# Side-chain swaps in a nanobody against a HicB family antitoxin

The target is a HicB family antitoxin from Hyphomicrobiales, part of a type II toxin-antitoxin system; the sequence used may be a single domain.

Target sequence: MNDYRYPVSFAEDPDGGISATFPDVPEAITSGSDLPEAMRAASEALGLALRGYLAMNRALPVAQSQGGEMVAPYADDLLKIAFIESFRSSALSAEALGGLAGLKPWQVDALLDPDNVDSVADLENALAVLGRRLRLVVEAA

The site combined a largely nonpolar helical surface (L48, A49, G52, Y53, A55 and M56) with neighboring loops carrying P26, E27, R58 and D115. The binder was a 113-residue nanobody, numbered sequentially rather than by an antibody scheme.

Starting nanobody: QVQLQESGGGLVQPGGSLRLSCAASGTIVSDSYLGWYRQAPGKERELVASINSAGHPLYAESVEGRFTISRDNVKNTLYLQMNSLKPEDTAMYYCRDLQRRSWGQGTQVTVSS

Predicted structure:
Amino acid sequence: MNDYRYPVSFAEDPDGGISATFPDVPEAITSGSDLPEAMRAASEALGLALRGYLAMNRALPVAQSQGGEMVAPYADDLLKIAFIESFRSSALSAEALGGLAGLKPWQVDALLDPDNVDSVADLENALAVLGRRLRLVVEAA
Amino acid sequence: QVQLQESGGGLVQPGGSLRLSCAASGTIVSDSYLGWYRQAPGKERELVASINSAGHPLYAESVEGRFTISRDNVKNTLYLQMNSLKPEDTAMYYCRDLQRRSWGQGTQVTVSS
Repeated sequence: MNDYRYPVSFAEDPDGGISATFPDVPEAITSGSDLPEAMRAASEALGLALRGYLAMNRALPVAQSQGGEMVAPYADDLLKIAFIESFRSSALSAEALGGLAGLKPWQVDALLDPDNVDSVADLENALAVLGRRLRLVVEAA
Repeated sequence: QVQLQESGGGLVQPGGSLRLSCAASGTIVSDSYLGWYRQAPGKERELVASINSAGHPLYAESVEGRFTISRDNVKNTLYLQMNSLKPEDTAMYYCRDLQRRSWGQGTQVTVSS
């Protein structure tokens, strides 16, 4: 998985709205009244779809389509998704993660639930147990 | 406020069929990203089928080809048609609005001879 960015396609609807679809993530379909709204909705829909793949214990789709604008999930979804993938690649059990992080089983279950909302601090601490450090970069558009 | 109510569970023999229903209020089923989860005793809850707002379904490998998710926009209801049921399908089944993260109360499905 690269950086969780997927190409998006926009199309004008007959009623004047704009639909957003992802060739590589067919579950991520949404729309907006204009392009900025459709773009924001696309990031949300992508995050929701990718969390769905994780909840089904399926590998994330591969970004292989060419062309179009690249979209990533919003940062909260992205961080959660990246954490779960880091955990799954780590060879640690949920029990081992809990032991190393000082967490009870239900706290580990919450961290590993793709649809549970965790604080950035909790995810950052859990990533640290996995040997990962969070770095935030704000770039010019 | 989203409210979800499951029904249609029961006891069935292996190879049998059941159709689960999820009546929704506070959301429009045709505009929602909805799913069916299940939880067997001693196991974690897992998503087995989902359907996005455009009607595109996705299935877990363990149920693909046997389960069909669908919706009825007139009744504002989500369905899970479960065919060729196996003992390993025994679980409490939950309807969920994945975008709003709302849960139903669950309906029990038991597959045994």

In the starting model, binder Y33 and Q99 rested against target L48, while binder L47 and L58 covered the surface around target M56. Binder Y37 and R96 both engaged target D115. All structures and outcomes here came from computational prediction, and none was measured at the bench.

Each mutant carried one swap in the nanobody and was compared with the current lead, initially the starting design.

## Q99R

Q99R, in CDR3, was disfavored by the calculation. The glutamine had packed against target L48, but with arginine the complex had no reliable pose. Added positive charge may have been unwelcome in a loop whose R101 already lay near target R51.

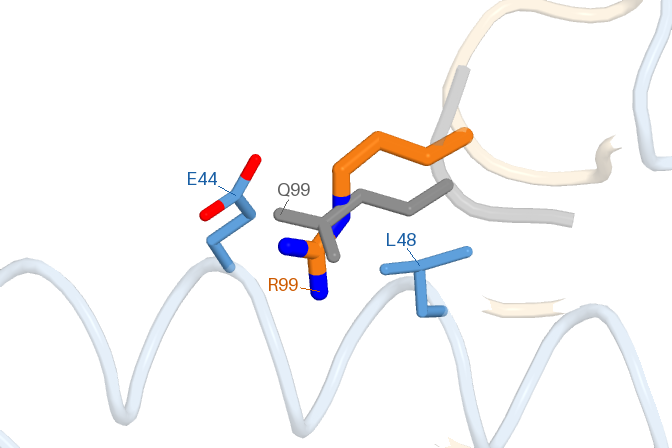
The Q99R swap near target E44 and L48, with the old side chain in gray, the new one in orange and target residues in blue. Dashes in these pictures mark polar contacts in a single prediction; the text counts only contacts that most of the models share.

## Q99M

The calculation also disfavored Q99M. Methionine might seem a natural partner for target L48, yet the glutamine's contact gave way to an uncertain binding mode. Greater hydrophobicity evidently was not enough here.

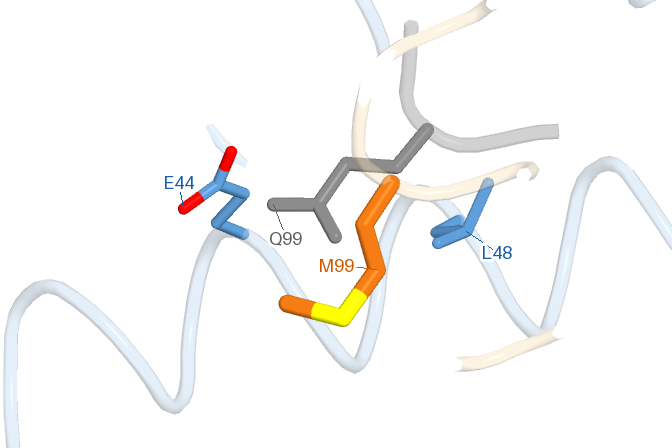
The Q99M swap, shown with target E44 and L48.

## Y33F

Y33F, in CDR1, was disfavored. Phenylalanine retained the ring that had packed on target L48, but the nanobody could no longer be placed with confidence. This suggested a role for the hydroxyl, although no hydrogen bond from it to the target had been identified.

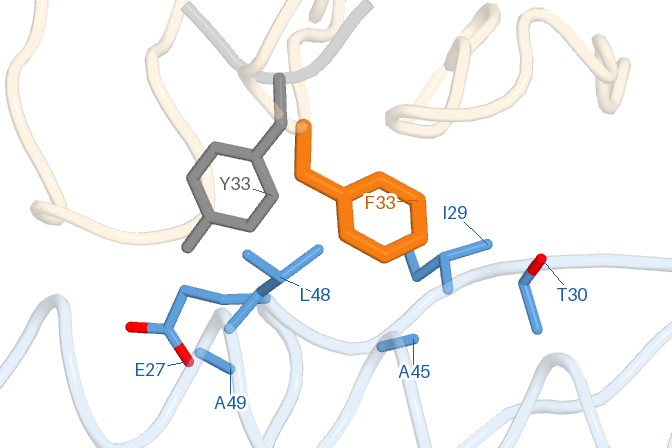
The Y33F swap among target E27, I29, T30, A45, L48 and A49.

## S53R

The CDR2 swap S53R fared worse than the current lead. The serine had made no consistent contact with the target, and the arginine mutant lacked a dependable pose. No lost contact explained this, though the much larger side chain may have been hard to accommodate.

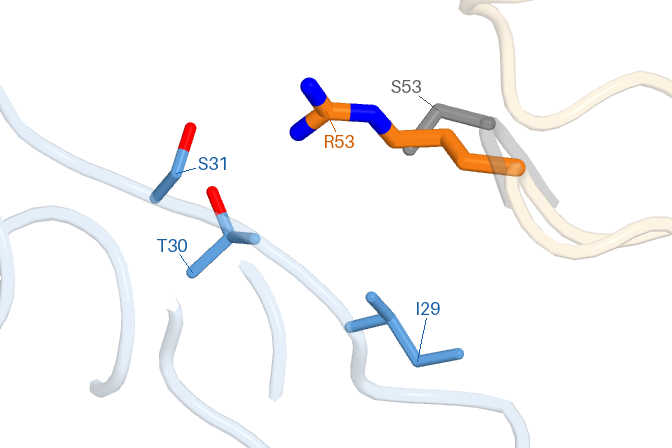
The S53R swap beside target I29, T30 and S31.

## Y33L

Y33L was disfavored by the calculation. Leucine offered target L48 a nonpolar partner, but one shorter than tyrosine, without its flat ring or hydroxyl. The docking became uncertain.

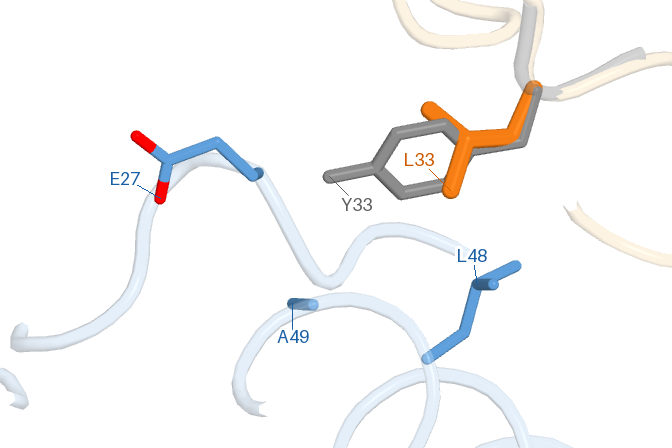
The Y33L mutant laid onto the earlier design's pose, with target E27, L48 and A49.

## Y33N

The calculation went against Y33N as well. Small, polar asparagine was ill suited to replace a ring against target L48, and no convincing complex emerged. Taken together, the swaps at this position suggested that tyrosine's shape and polar tip were both useful.

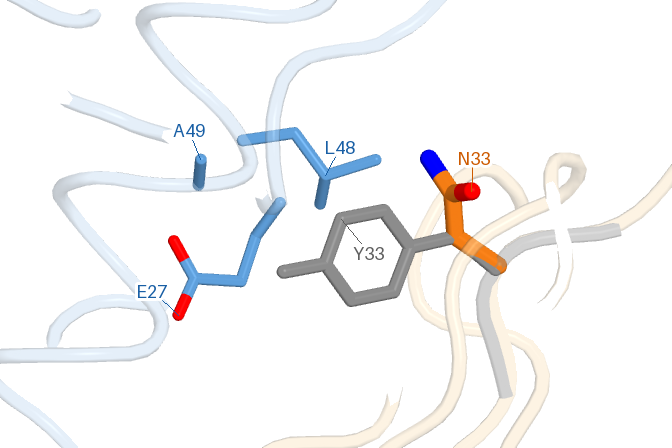
The Y33N mutant superimposed on the earlier design's pose, near target E27, L48 and A49.

## R96K

R96K, in CDR3, was favored by the calculation and became the current lead. Arginine had both packed against target D115 and formed a salt bridge with it, whereas lysine kept only the salt bridge. The charge pairing therefore seemed more important than the packing, and the smaller amino group may have fitted more easily.

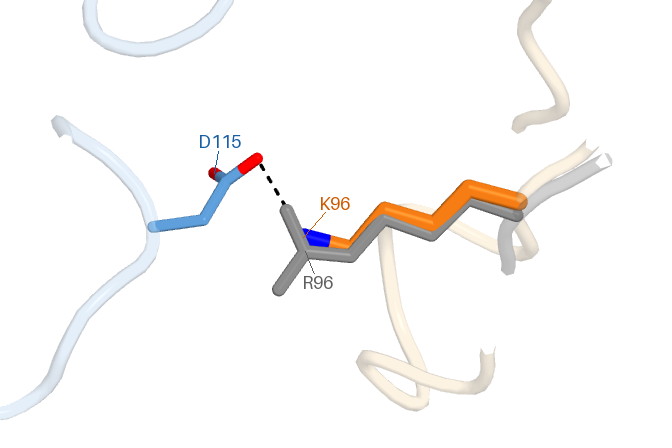
The R96K swap facing target D115.

## Q99E

Q99E was favored, and it joined R96K in the current lead. Glutamate, nearly the same shape as glutamine, still packed on target L48. Elsewhere, binder N52 lost its hydrogen bond to the backbone of target E27, and binder A54 lost its packing on target I29.

These contacts did not account for the gain. One possibility was that a negative charge suited a loop lying near target R51, consistent with the poorer results for arginine and methionine, but no new salt bridge to the target appeared.

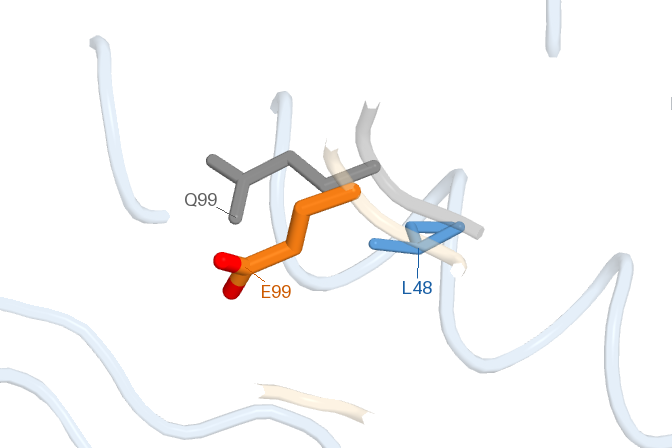
The Q99E swap against target L48.

## R101W

The calculation strongly disfavored R101W, in CDR3. In the current lead, the arginine lay near the like charge of target R51 but also hydrogen-bonded to the backbone of target D115. Tryptophan removed the potential repulsion, yet left no trustworthy pose. Its rigid bulk probably could not reproduce the arginine's interaction.

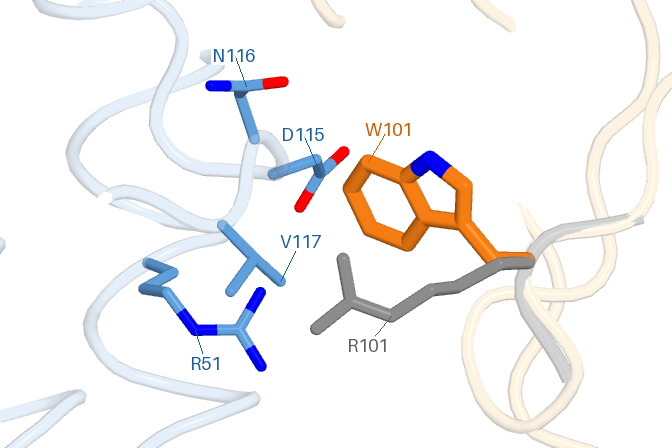
The R101W mutant laid onto the earlier design's pose, with target R51, D115, N116 and V117.

## R101K

The milder swap R101K was disfavored too. Lysine made no persistent target contact, so the backbone hydrogen bond disappeared, and binder K96 also lost its salt bridge to target D115. Positive charge alone was apparently insufficient; arginine's reach and guanidinium group may have helped to position the loop.

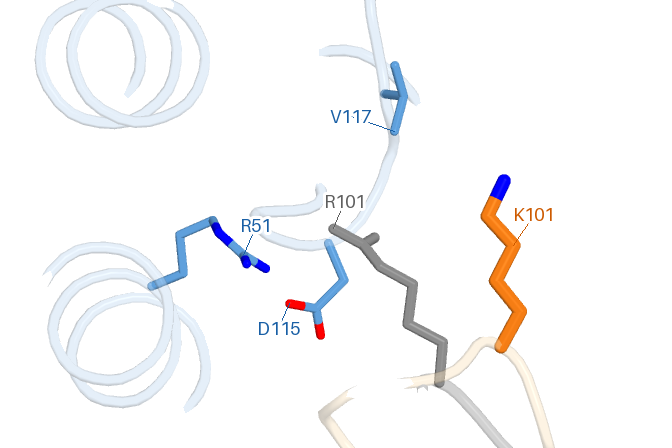
The R101K swap near target R51, D115 and V117.

## K96N

K96N was heavily disfavored by the calculation. Short, neutral asparagine could not form the lysine's salt bridge with target D115, and the model settled on no clear arrangement. Since both arginine and lysine had supported a complex, this position appeared to need a long, positive side chain.

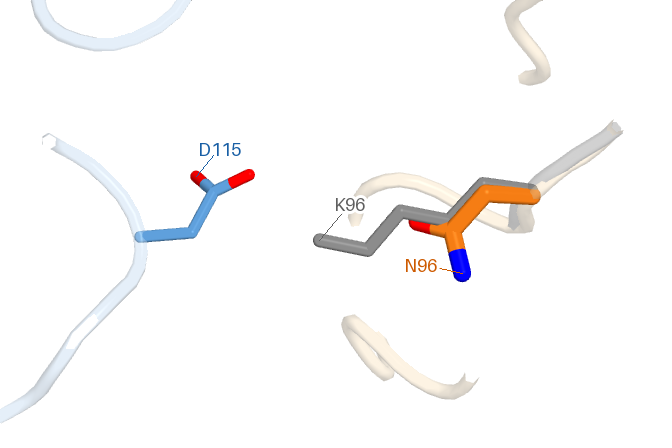
The K96N mutant overlaid on the earlier design's pose, opposite target D115.

## L98A

L98A, in CDR3, fell far behind the current lead. The leucine had only grazed target L48, yet trimming it to alanine left the pose unresolved. So slight a contact hardly explained the loss, and the leucine may also have supported the loop's shape.

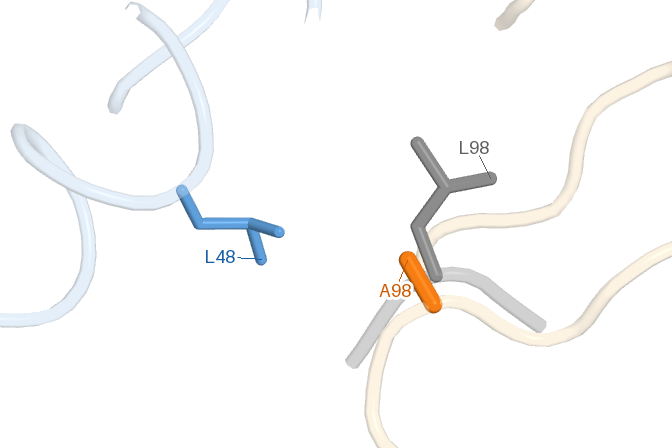
The L98A mutant placed on the earlier design's pose, beside target L48.

## L58I

The calculation strongly disfavored L58I, in CDR2. Leucine had nestled against target E27, Y53 and M56, whereas its isomer gave no credible docking. Isoleucine branches closer to the backbone, so the result suggested that this patch was sensitive to shape as well as hydrophobicity.

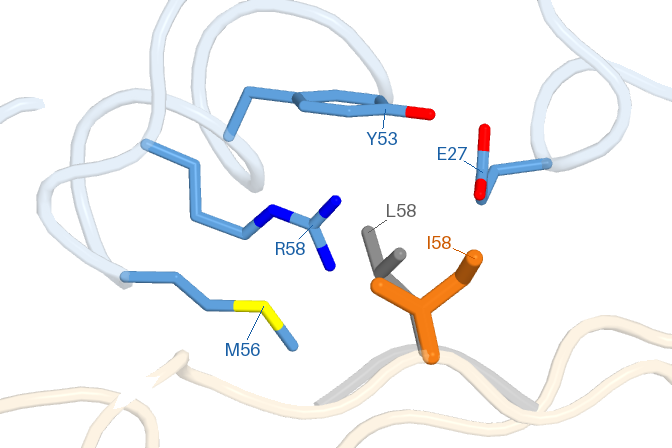
The L58I mutant laid onto the earlier design's pose, with target E27, Y53, M56 and R58.

## S50Y

S50Y, also in CDR2, was disfavored by a wide margin. The serine had just brushed target M56, and with tyrosine the placement became unreliable. The ring probably crowded a space that only a small residue could occupy.

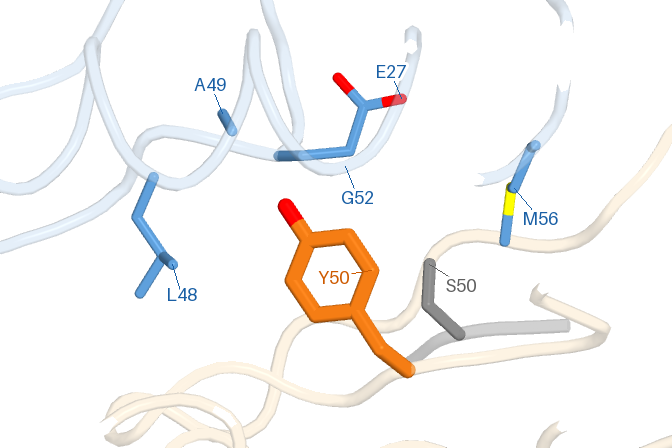
The S50Y swap among target E27, L48, A49, G52 and M56.

## P57T

P57T, in CDR2, was strongly favored by the calculation and became the current lead. Neither proline nor threonine held a steady contact with the target, so the effect was presumably indirect. Replacing proline frees the backbone and restores an amide hydrogen, which may have let the neighboring residues settle better. In the resulting model, binder L58 also packed on target R58, and binder E64 formed a salt bridge with that arginine.

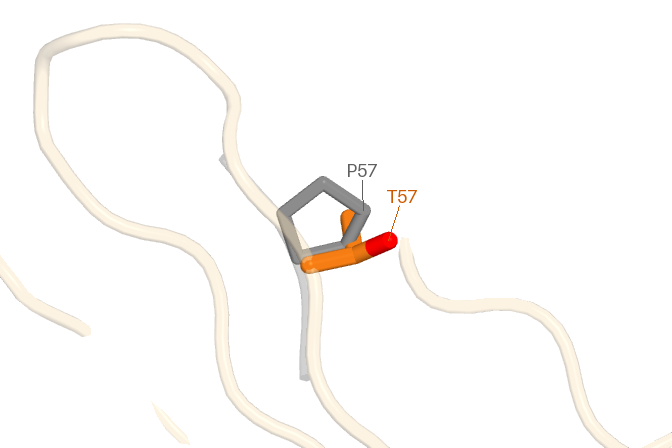
The P57T swap, with no target residue close enough to be drawn.

## The final design

The best design was P57T+R96K+Q99E. The calculation favored it greatly over the starting nanobody and predicted its interface with confidence.

Final nanobody: QVQLQESGGGLVQPGGSLRLSCAASGTIVSDSYLGWYRQAPGKERELVASINSAGHTLYAESVEGRFTISRDNVKNTLYLQMNSLKPEDTAMYYCKDLERRSWGQGTQVTVSS

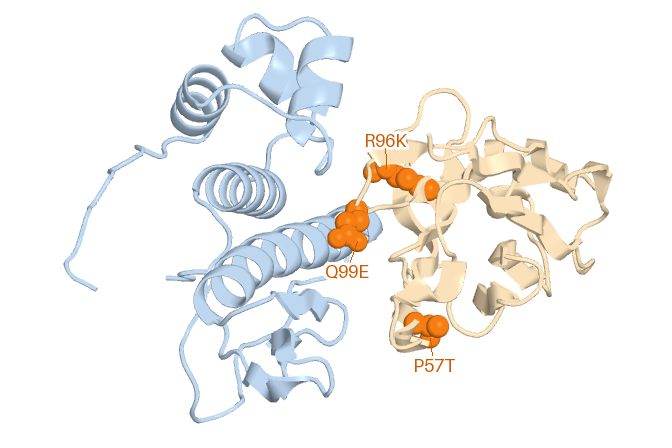
The final complex, with the target in pale blue, the binder in pale orange and the side chains that differ from the start as orange spheres.

## What the target wants from a binder

The predictions favored binder Y33 and E99 against target L48, with leucine kept at nearby position 98. Around target M56, they favored leucine at binder position 58, a small serine at 50 and threonine over proline at 57. Target D115 was best served by lysine at binder position 96, with arginine retained at 101.

Other binder contacts were never tested by swaps. L47 packed on target G52, A55 and M56, Y37 hydrogen-bonded to target D115, and N52 and H56 met target P26. Y59 and E64 engaged target R58.

The predictions argued against adding bulk at binder positions 50, 53 or 101, removing the charge at 96, or placing arginine or methionine at 99. Even conservative swaps such as Y33F, L58I and R101K were disfavored, suggesting that this site rewarded exact side-chain shape as much as general chemistry.